Shaping a two-helix minibinder against a DUF3828 protein

The starting design is a 76-residue minibinder that lays two helices across its target, a DUF3828 domain-containing protein from Devosia. Every structure and binding outcome described here comes from computational prediction, not measurement.

Target sequence: MRNLAALLLLAASLAPLPAAADDESGQRVALRANEIGQIFCFSRLGNDEAVISGILTAGLAAAIADAQRRSDAIASKAPDEKPPLGDGIPWQSSPDYADRCETGLVSLSRTDAKVDIRYGFKQAPDAGYTDELILKRVPIAGMDVGYWRIDNVVYADGTDLRAALVHAFDGY

Starting design: PDDELEAAYRRYQRESSRGSALLRRIVRRLRERAAAGGDPEYYAEAIRRLRQMQESLQEQMREAEREYRRARRRAR

A model of the two together, with the target as the first chain:
Amino acid sequence: MRNLAALLLLAASLAPLPAAADDESGQRVALRANEIGQIFCFSRLGNDEAVISGILTAGLAAAIADAQRRSDAIASKAPDEKPPLGDGIPWQSSPDYADRCETGLVSLSRTDAKVDIRYGFKQAPDAGYTDELILKRVPIAGMDVGYWRIDNVVYADGTDLRAALVHAFDGY
Amino acid sequence: PDDELEAAYRRYQRESSRGSALLRRIVRRLRERAAAGGDPEYYAEAIRRLRQMQESLQEQMREAEREYRRARRRAR
């Protein structure tokens, strides 16, 4: 049942057996891993969280939602203090928005990808750094196609967003 | 069978349309930043890449629609 579209696609593929076949590991994606990285990158030139929220795995979205609820609850009880999450979700190593952002190395496997995110500052060229997006391929049931979604961010220092969302509450 | 095929295709359409909307939003935001004094060469290149993604996504969606129509005819 889940593979009906895949079965029908296979039948169509067999009928026109082309000499220049695509990659047989054939992970069709609506946007490639590098393209998800570029979307994320451009959202980080300013705070455009609406774009980012549209390209998360369900697991990361839930972790963020849980952390945000905890932070809001604590902040409501102590409105004069800085909330546990500060000014928002720590999408990047530096709190400052970069002047430039580029994707770098892409590593692919069947269900996972990693995309380097390279940030630059024109007035402080030595302040540049590289974070890494961790992507998961989310299949569409019944089709031979999926979507890359952001599952984590690994910071330049080797720590990560999922851990930061938990540890933001260590002092509470 | 026809219901499951259609449901799968509708999920694909929904996700692809969401991706297209995200790309349009980013292009709009980058144009605003360029107009507000952003580096014109950097932003022009970023917008060009996003438009290439838009075109690629639309081409993929057209191919998927053709595949869906063929599959629907064979499933009758």

Along the binder's first helix, Tyr12 rests against target Ile140, Met143 and Val145, Glu15 pairs with target Arg149, and Arg25 and Arg29 pair with target Asp48. The binder's Leu30, Ala46 and Leu50 gather from both helices around target Phe42. In the connecting loop, binder Asp39 forms a salt bridge with target Arg100. This is the first working design, on which replacements are made until a better design succeeds it.

The first design, R25Y+L50R+E67A, is predicted to bind worse. Binder Tyr25 still touches target Val51 but trades the salt bridge with target Asp48 for a hydrogen bond. Binder Arg50 leaves target Phe42 for target Gln38, and Ala67 cannot keep the binder's salt bridge to target Arg28. The pose shifts, plausibly because two charge pairs and a nonpolar contact go at once.

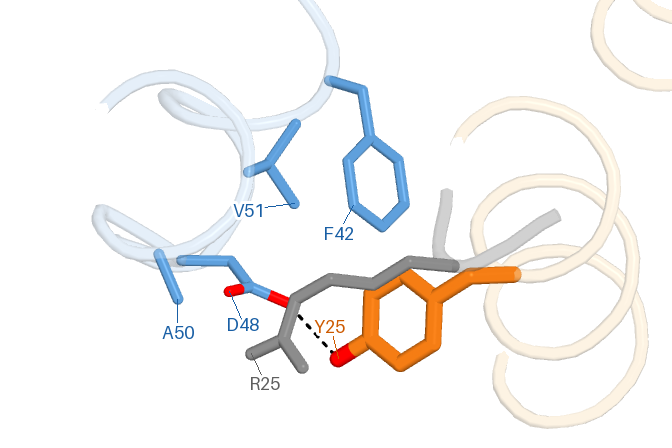
R25Y beside target Asp48 and Val51, with the old side chain gray, the new one orange and target residues blue. The close-ups each come from a single predicted structure, whose polar contacts are dashed; some don't hold up in repeat predictions, and the text doesn't count them.

With E15Q+L22E+R33Q, predicted affinity decreases sharply. The binder's neutral Gln15 stays against target Tyr147 but has no salt bridge to target Arg149. Binder Leu22 lay against target Val51 and Gly54, whereas glutamate, which is costly to bury, only grazes the surface. Binder Gln33 likewise retains little of the arginine's contact with target Leu45 and Gly46.

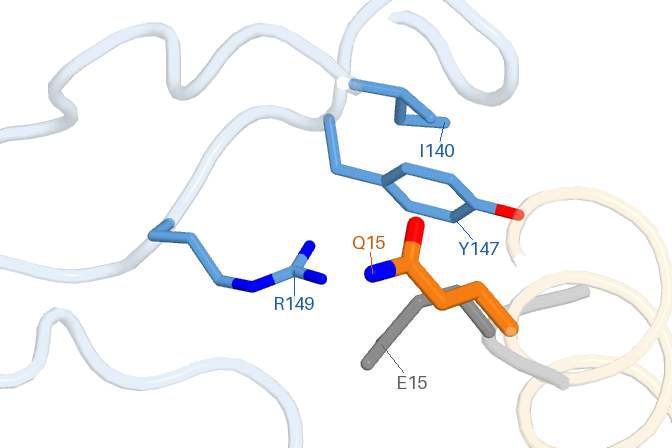
E15Q with target Ile140, Tyr147 and Arg149.

E15L+I26Y+R33H is predicted to impair binding severely. Binder Leu15 gives up the pairing with target Arg149, and His33 loses the binder's hold on target Leu45 and Gly46 from that position. Binder Tyr26, bulkier than isoleucine, keeps target Val51 but exchanges target Ile39 for target Phe42, Ser43 and Asp48. The pose shifts, and contacts near the start of the first helix fall away.

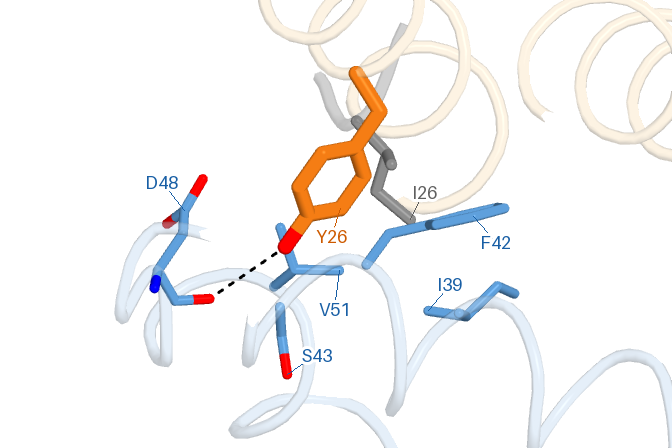
I26Y among target Ile39, Phe42, Ser43, Asp48 and Val51.

The design P1D+L30V+L50R is predicted to bind much worse. Binder position 1 has no lasting contact before or after. The other replacements remove two leucines from target Phe42: the binder's shorter Val30 scarcely reaches the ring, and its Arg50 finds no stable partner in the shifted pose. Uncovering this aromatic side chain is the likely cost.

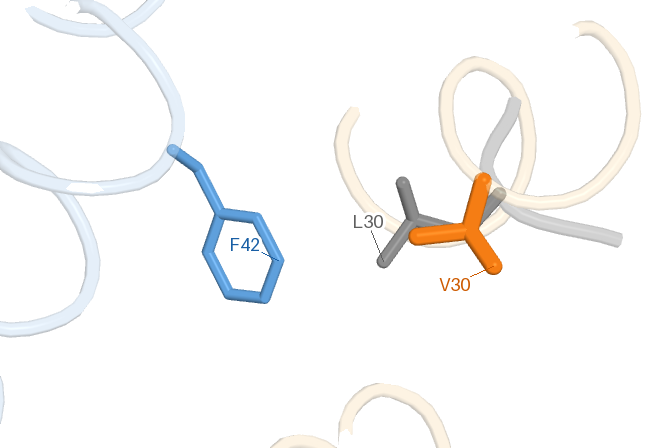
L30V near target Phe42, with the old binder laid onto the new pose.

For R29H+R33N+D39A, predicted affinity decreases steeply. The binder's His29 and Asn33 both hydrogen-bond to target Asp48, but the salt bridge from binder Arg29 is gone, as is that between binder Asp39 and target Arg100. The binder also moves on the target. Neutral hydrogen bonds seem a poor exchange for these charge pairs.

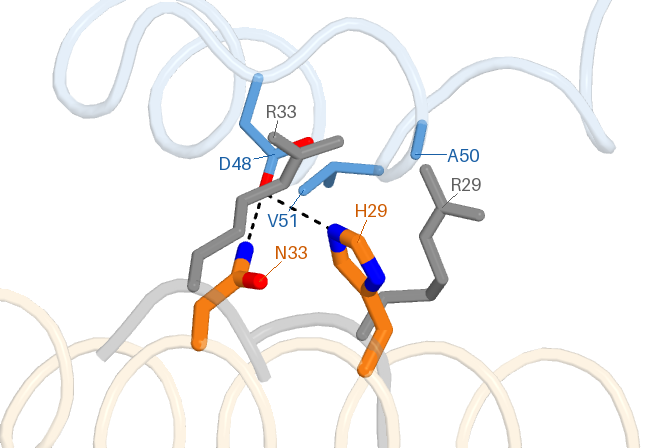
R33N and R29H near target Asp48, Ala50 and Val51, with the old binder laid onto the new pose.

Y12T+R29E+L57M is predicted to impair binding greatly. Of the three nonpolar target residues under binder Tyr12, the small threonine reaches only Ile140. Binder Glu29 puts a negative charge beside target Asp48, presumably turning attraction into repulsion. The pose changes, with binder Met57 meeting target Leu31 where leucine met target Ala30.

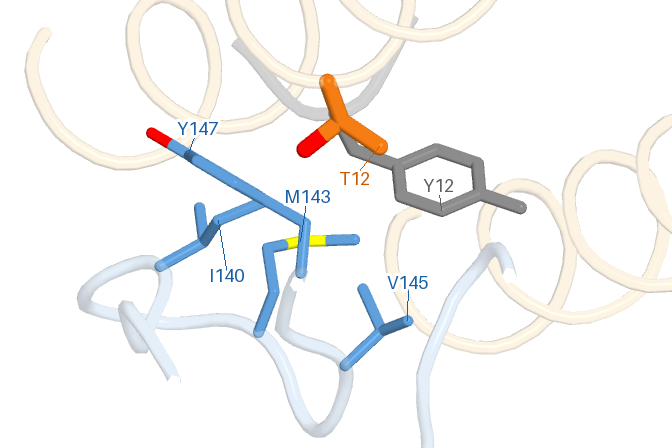
Y12T with target Ile140, Met143, Val145 and Tyr147.

The combination E4Y+Y42F+A46V is predicted to bind far worse. It cannot be placed reliably, so only the old contacts offer clues. Binder Glu4 had no steady partner. Binder Tyr42 hydrogen-bonded to the backbone of target Cys101, and phenylalanine lacks its hydroxyl. Valine at binder position 46 may also crowd target Phe42, against which alanine fitted.

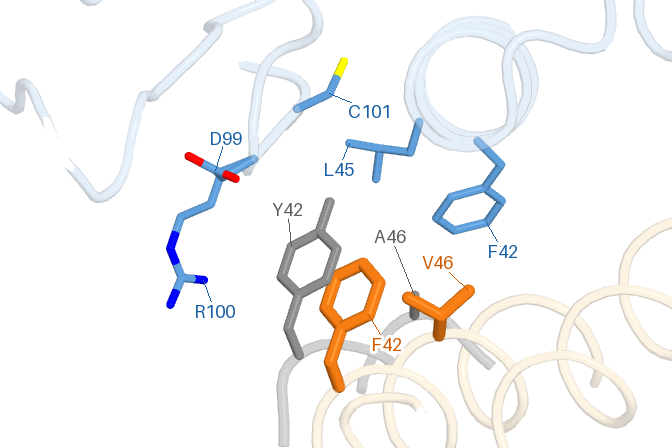
Y42F and A46V with target Phe42, Leu45, Arg100 and Cys101.

E15K+R33L+L50R brings a large decrease in predicted affinity. Again the pose is too uncertain to give new contacts. Binder Lys15 would face the like charge of target Arg149, and Arg50 would bring a binder charge to target Phe42, while Leu33 shortens the binder side chain that reached target Leu45 and Gly46. Any of these could contribute.

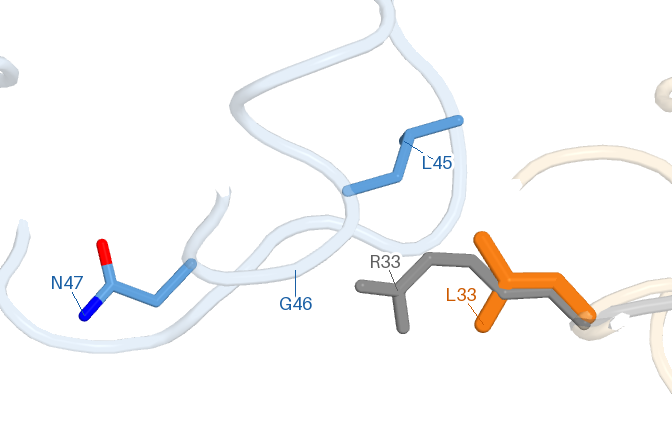
R33L near target Leu45, Gly46 and Asn47, with the variant laid onto the earlier design's pose.

Y12F+L50I+E67D is predicted to improve binding. Binder Phe12 keeps the tyrosine's nonpolar partners and also leans on target Tyr147; the backbone hydrogen bond to that residue survives without the hydroxyl. Binder Ile50 still covers target Phe42, and binder Asp67 still pairs with target Arg28, which binder Glu63 now touches too. Each replacement largely preserves its position's chemistry, and none can be credited alone. All three enter the working design.

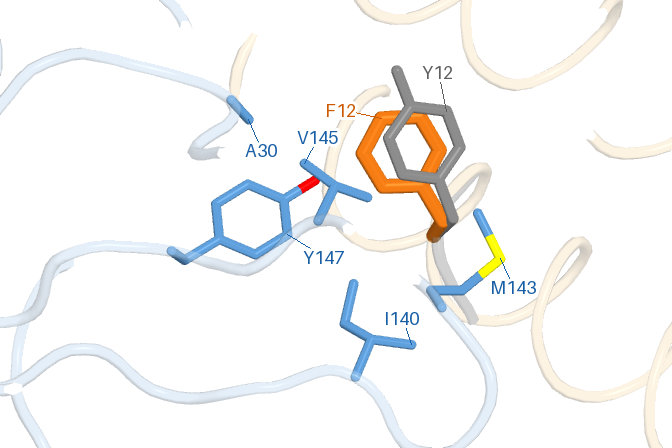
Y12F with target Ile140, Met143, Val145 and Tyr147.

On this background, L22D+R33F+Y43Q is predicted to bind much worse. Binder Asp22 sets a charge against target Val51 and loses target Gly54. The binder's Phe33 and Gln43 both let go of target Leu45, and its Leu30 slips off target Phe42. The loss probably reflects this widespread thinning of nonpolar contact.

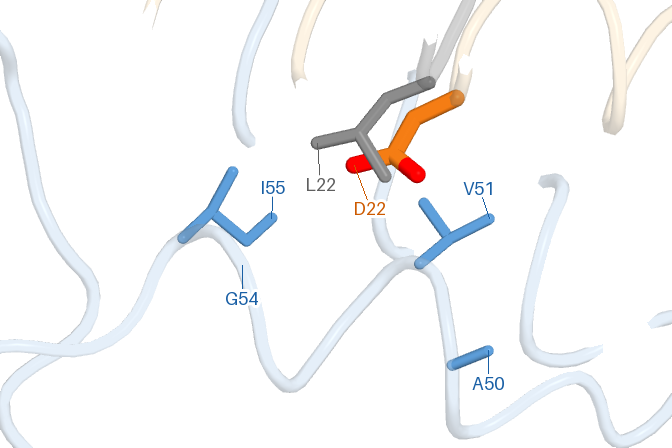
L22D beside target Ala50, Val51, Gly54 and Ile55.

With G19Q+I26L+D39E, predicted affinity increases. Where glycine offered no side chain, binder Gln19 lies against target Leu31 and Tyr147 and hydrogen-bonds to target Arg149. Binder Leu26 keeps target Ile39 and Phe42 while releasing target Val51. The binder's longer Glu39 pairs with both Arg100 and Lys122 of the target. The added reach appears to outweigh some contact lost between binder positions 12 and 16 and target Tyr147, and the working design takes on all three replacements.

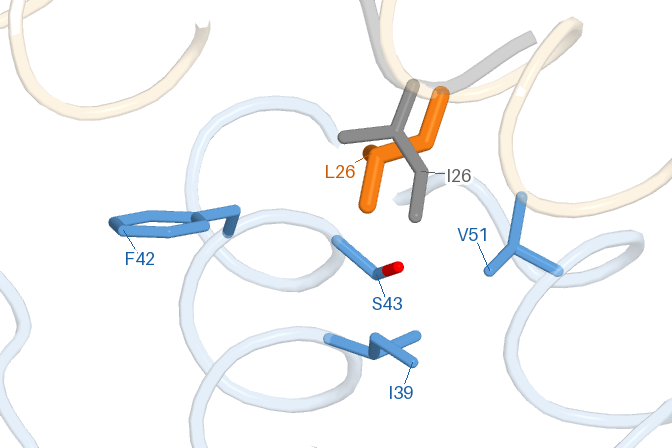
I26L among target Ile39, Phe42, Ser43 and Val51.

E4A+L30F+Q52R is predicted to impair binding. Binder positions 4 and 52 make no steady contact in either form, and binder Phe30 meets target Phe42 as leucine did. Along the first helix, some contacts come and others go. These changes do not clearly explain the outcome.

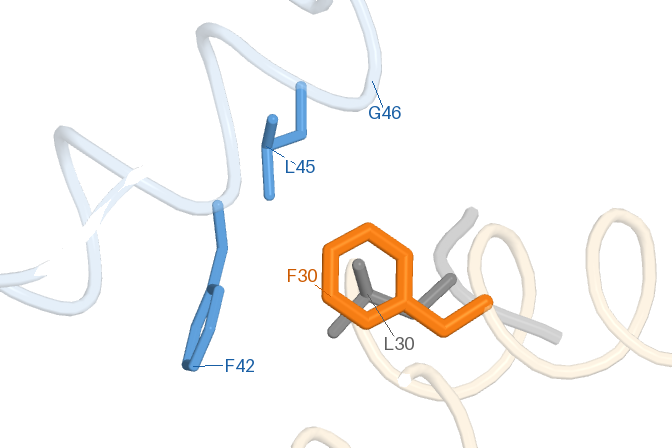
L30F with target Phe42, Leu45 and Gly46.

A8G+L30F+Q60S leaves predicted affinity about the same. Binder Gly8 only brushes the target loop around Met143, on which alanine rested. Binder Phe30 now reaches target Leu45 as well as target Phe42, and binder Ser60 adds a hydrogen bond to the backbone of target Ala30. Gains and losses may cancel, and the working design is retained.

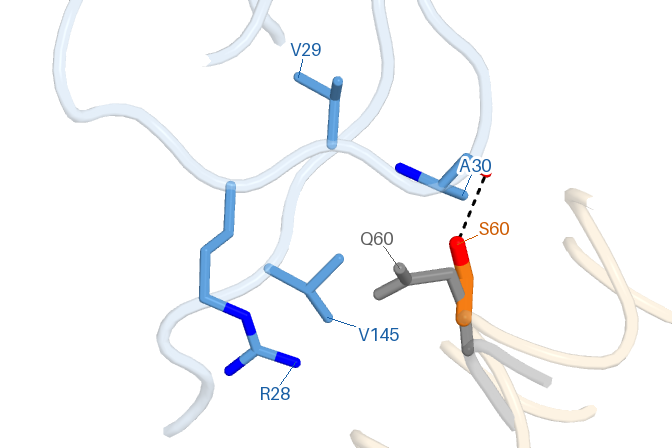
Q60S near target Arg28, Val29, Ala30 and Val145.

The design A8G+R18H+Q58E is predicted to bind about as well as the working design. Binder positions 18 and 58 have no lasting contacts before or after. Binder Gly8 again loosens from the target loop, while binder Glu4 picks up target Ala141, suggesting that this end of the helix can adjust to losing a methyl group. The replacements are not kept.

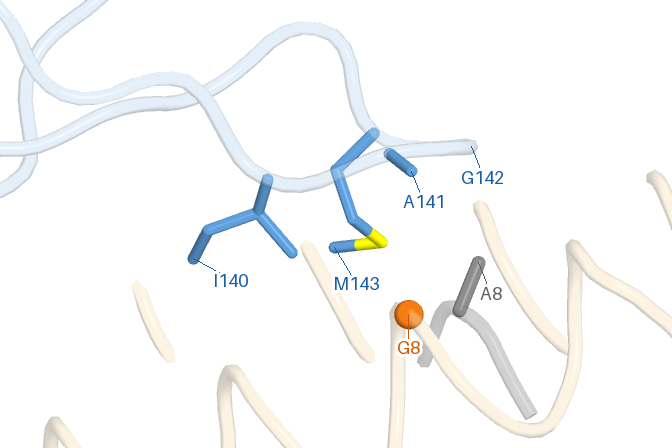
A8G beside target Ile140, Ala141, Gly142 and Met143.

With R18W+R33K+M53E, predicted binding is essentially unchanged. Binder Trp18 gains contact with target Gly54, while binder Lys33 keeps its positive charge and target Gly46 but loses target Leu45. Binder Glu53 gives up the methionine's contact with target Ile39, stays against target Glu35 and hydrogen-bonds to target Gln38. The trades seem to balance, and none is carried forward.

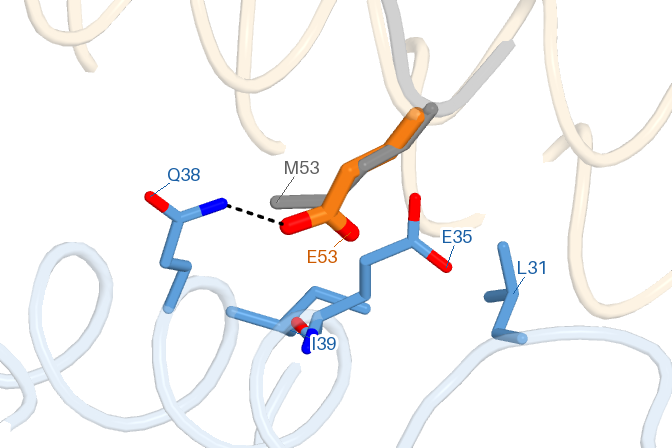
M53E with target Leu31, Glu35, Gln38 and Ile39.

The best design overall is therefore Y12F+G19Q+I26L+D39E+L50I+E67D. It is predicted to bind better than the starting design, and its interface is modelled with confidence.

Final design: PDDELEAAYRRFQRESSRQSALLRRLVRRLRERAAAGGEPEYYAEAIRRIRQMQESLQEQMREAERDYRRARRRAR

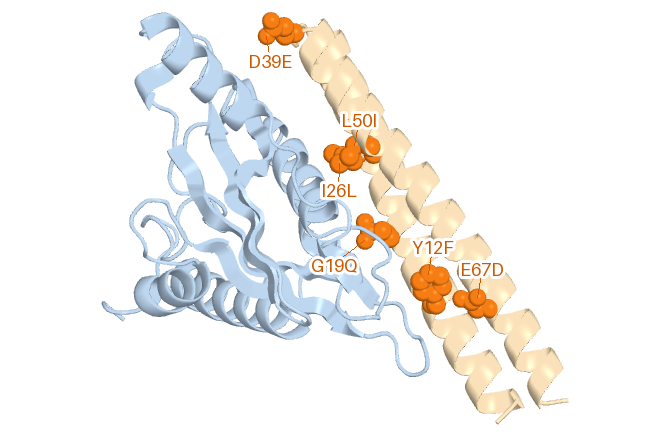
The final complex, with the target pale blue, the binder pale orange and side chains that differ from the start as orange spheres.

Because the replacements come in groups, the preference at any one position is an inference. The predictions favor a nonpolar center, with binder Leu26, Leu30, Ala46 and Ile50 around target Phe42, flanked by Leu22 and by the binder's Tyr42 and Tyr43 on target Leu45. They favor an aromatic ring at binder position 12 for target Ile140, Met143 and Val145, and a polar side chain such as glutamine at binder position 19 to reach target Tyr147 and Arg149.

Around this center, the predictions favor complementary charges: acids at binder positions 15, 39 and 67 for target Arg149, Arg100 and Arg28 respectively, arginines at binder positions 25 and 29 for target Asp48, and a long basic side chain at binder position 33. Binder positions 8, 18, 53 and 60 appear more tolerant. The changes to avoid in the binder, on these predictions, are an acid at 22 or 29, arginine at 50, a smaller side chain such as threonine at 12 or valine at 30, and the removal of an established salt bridge.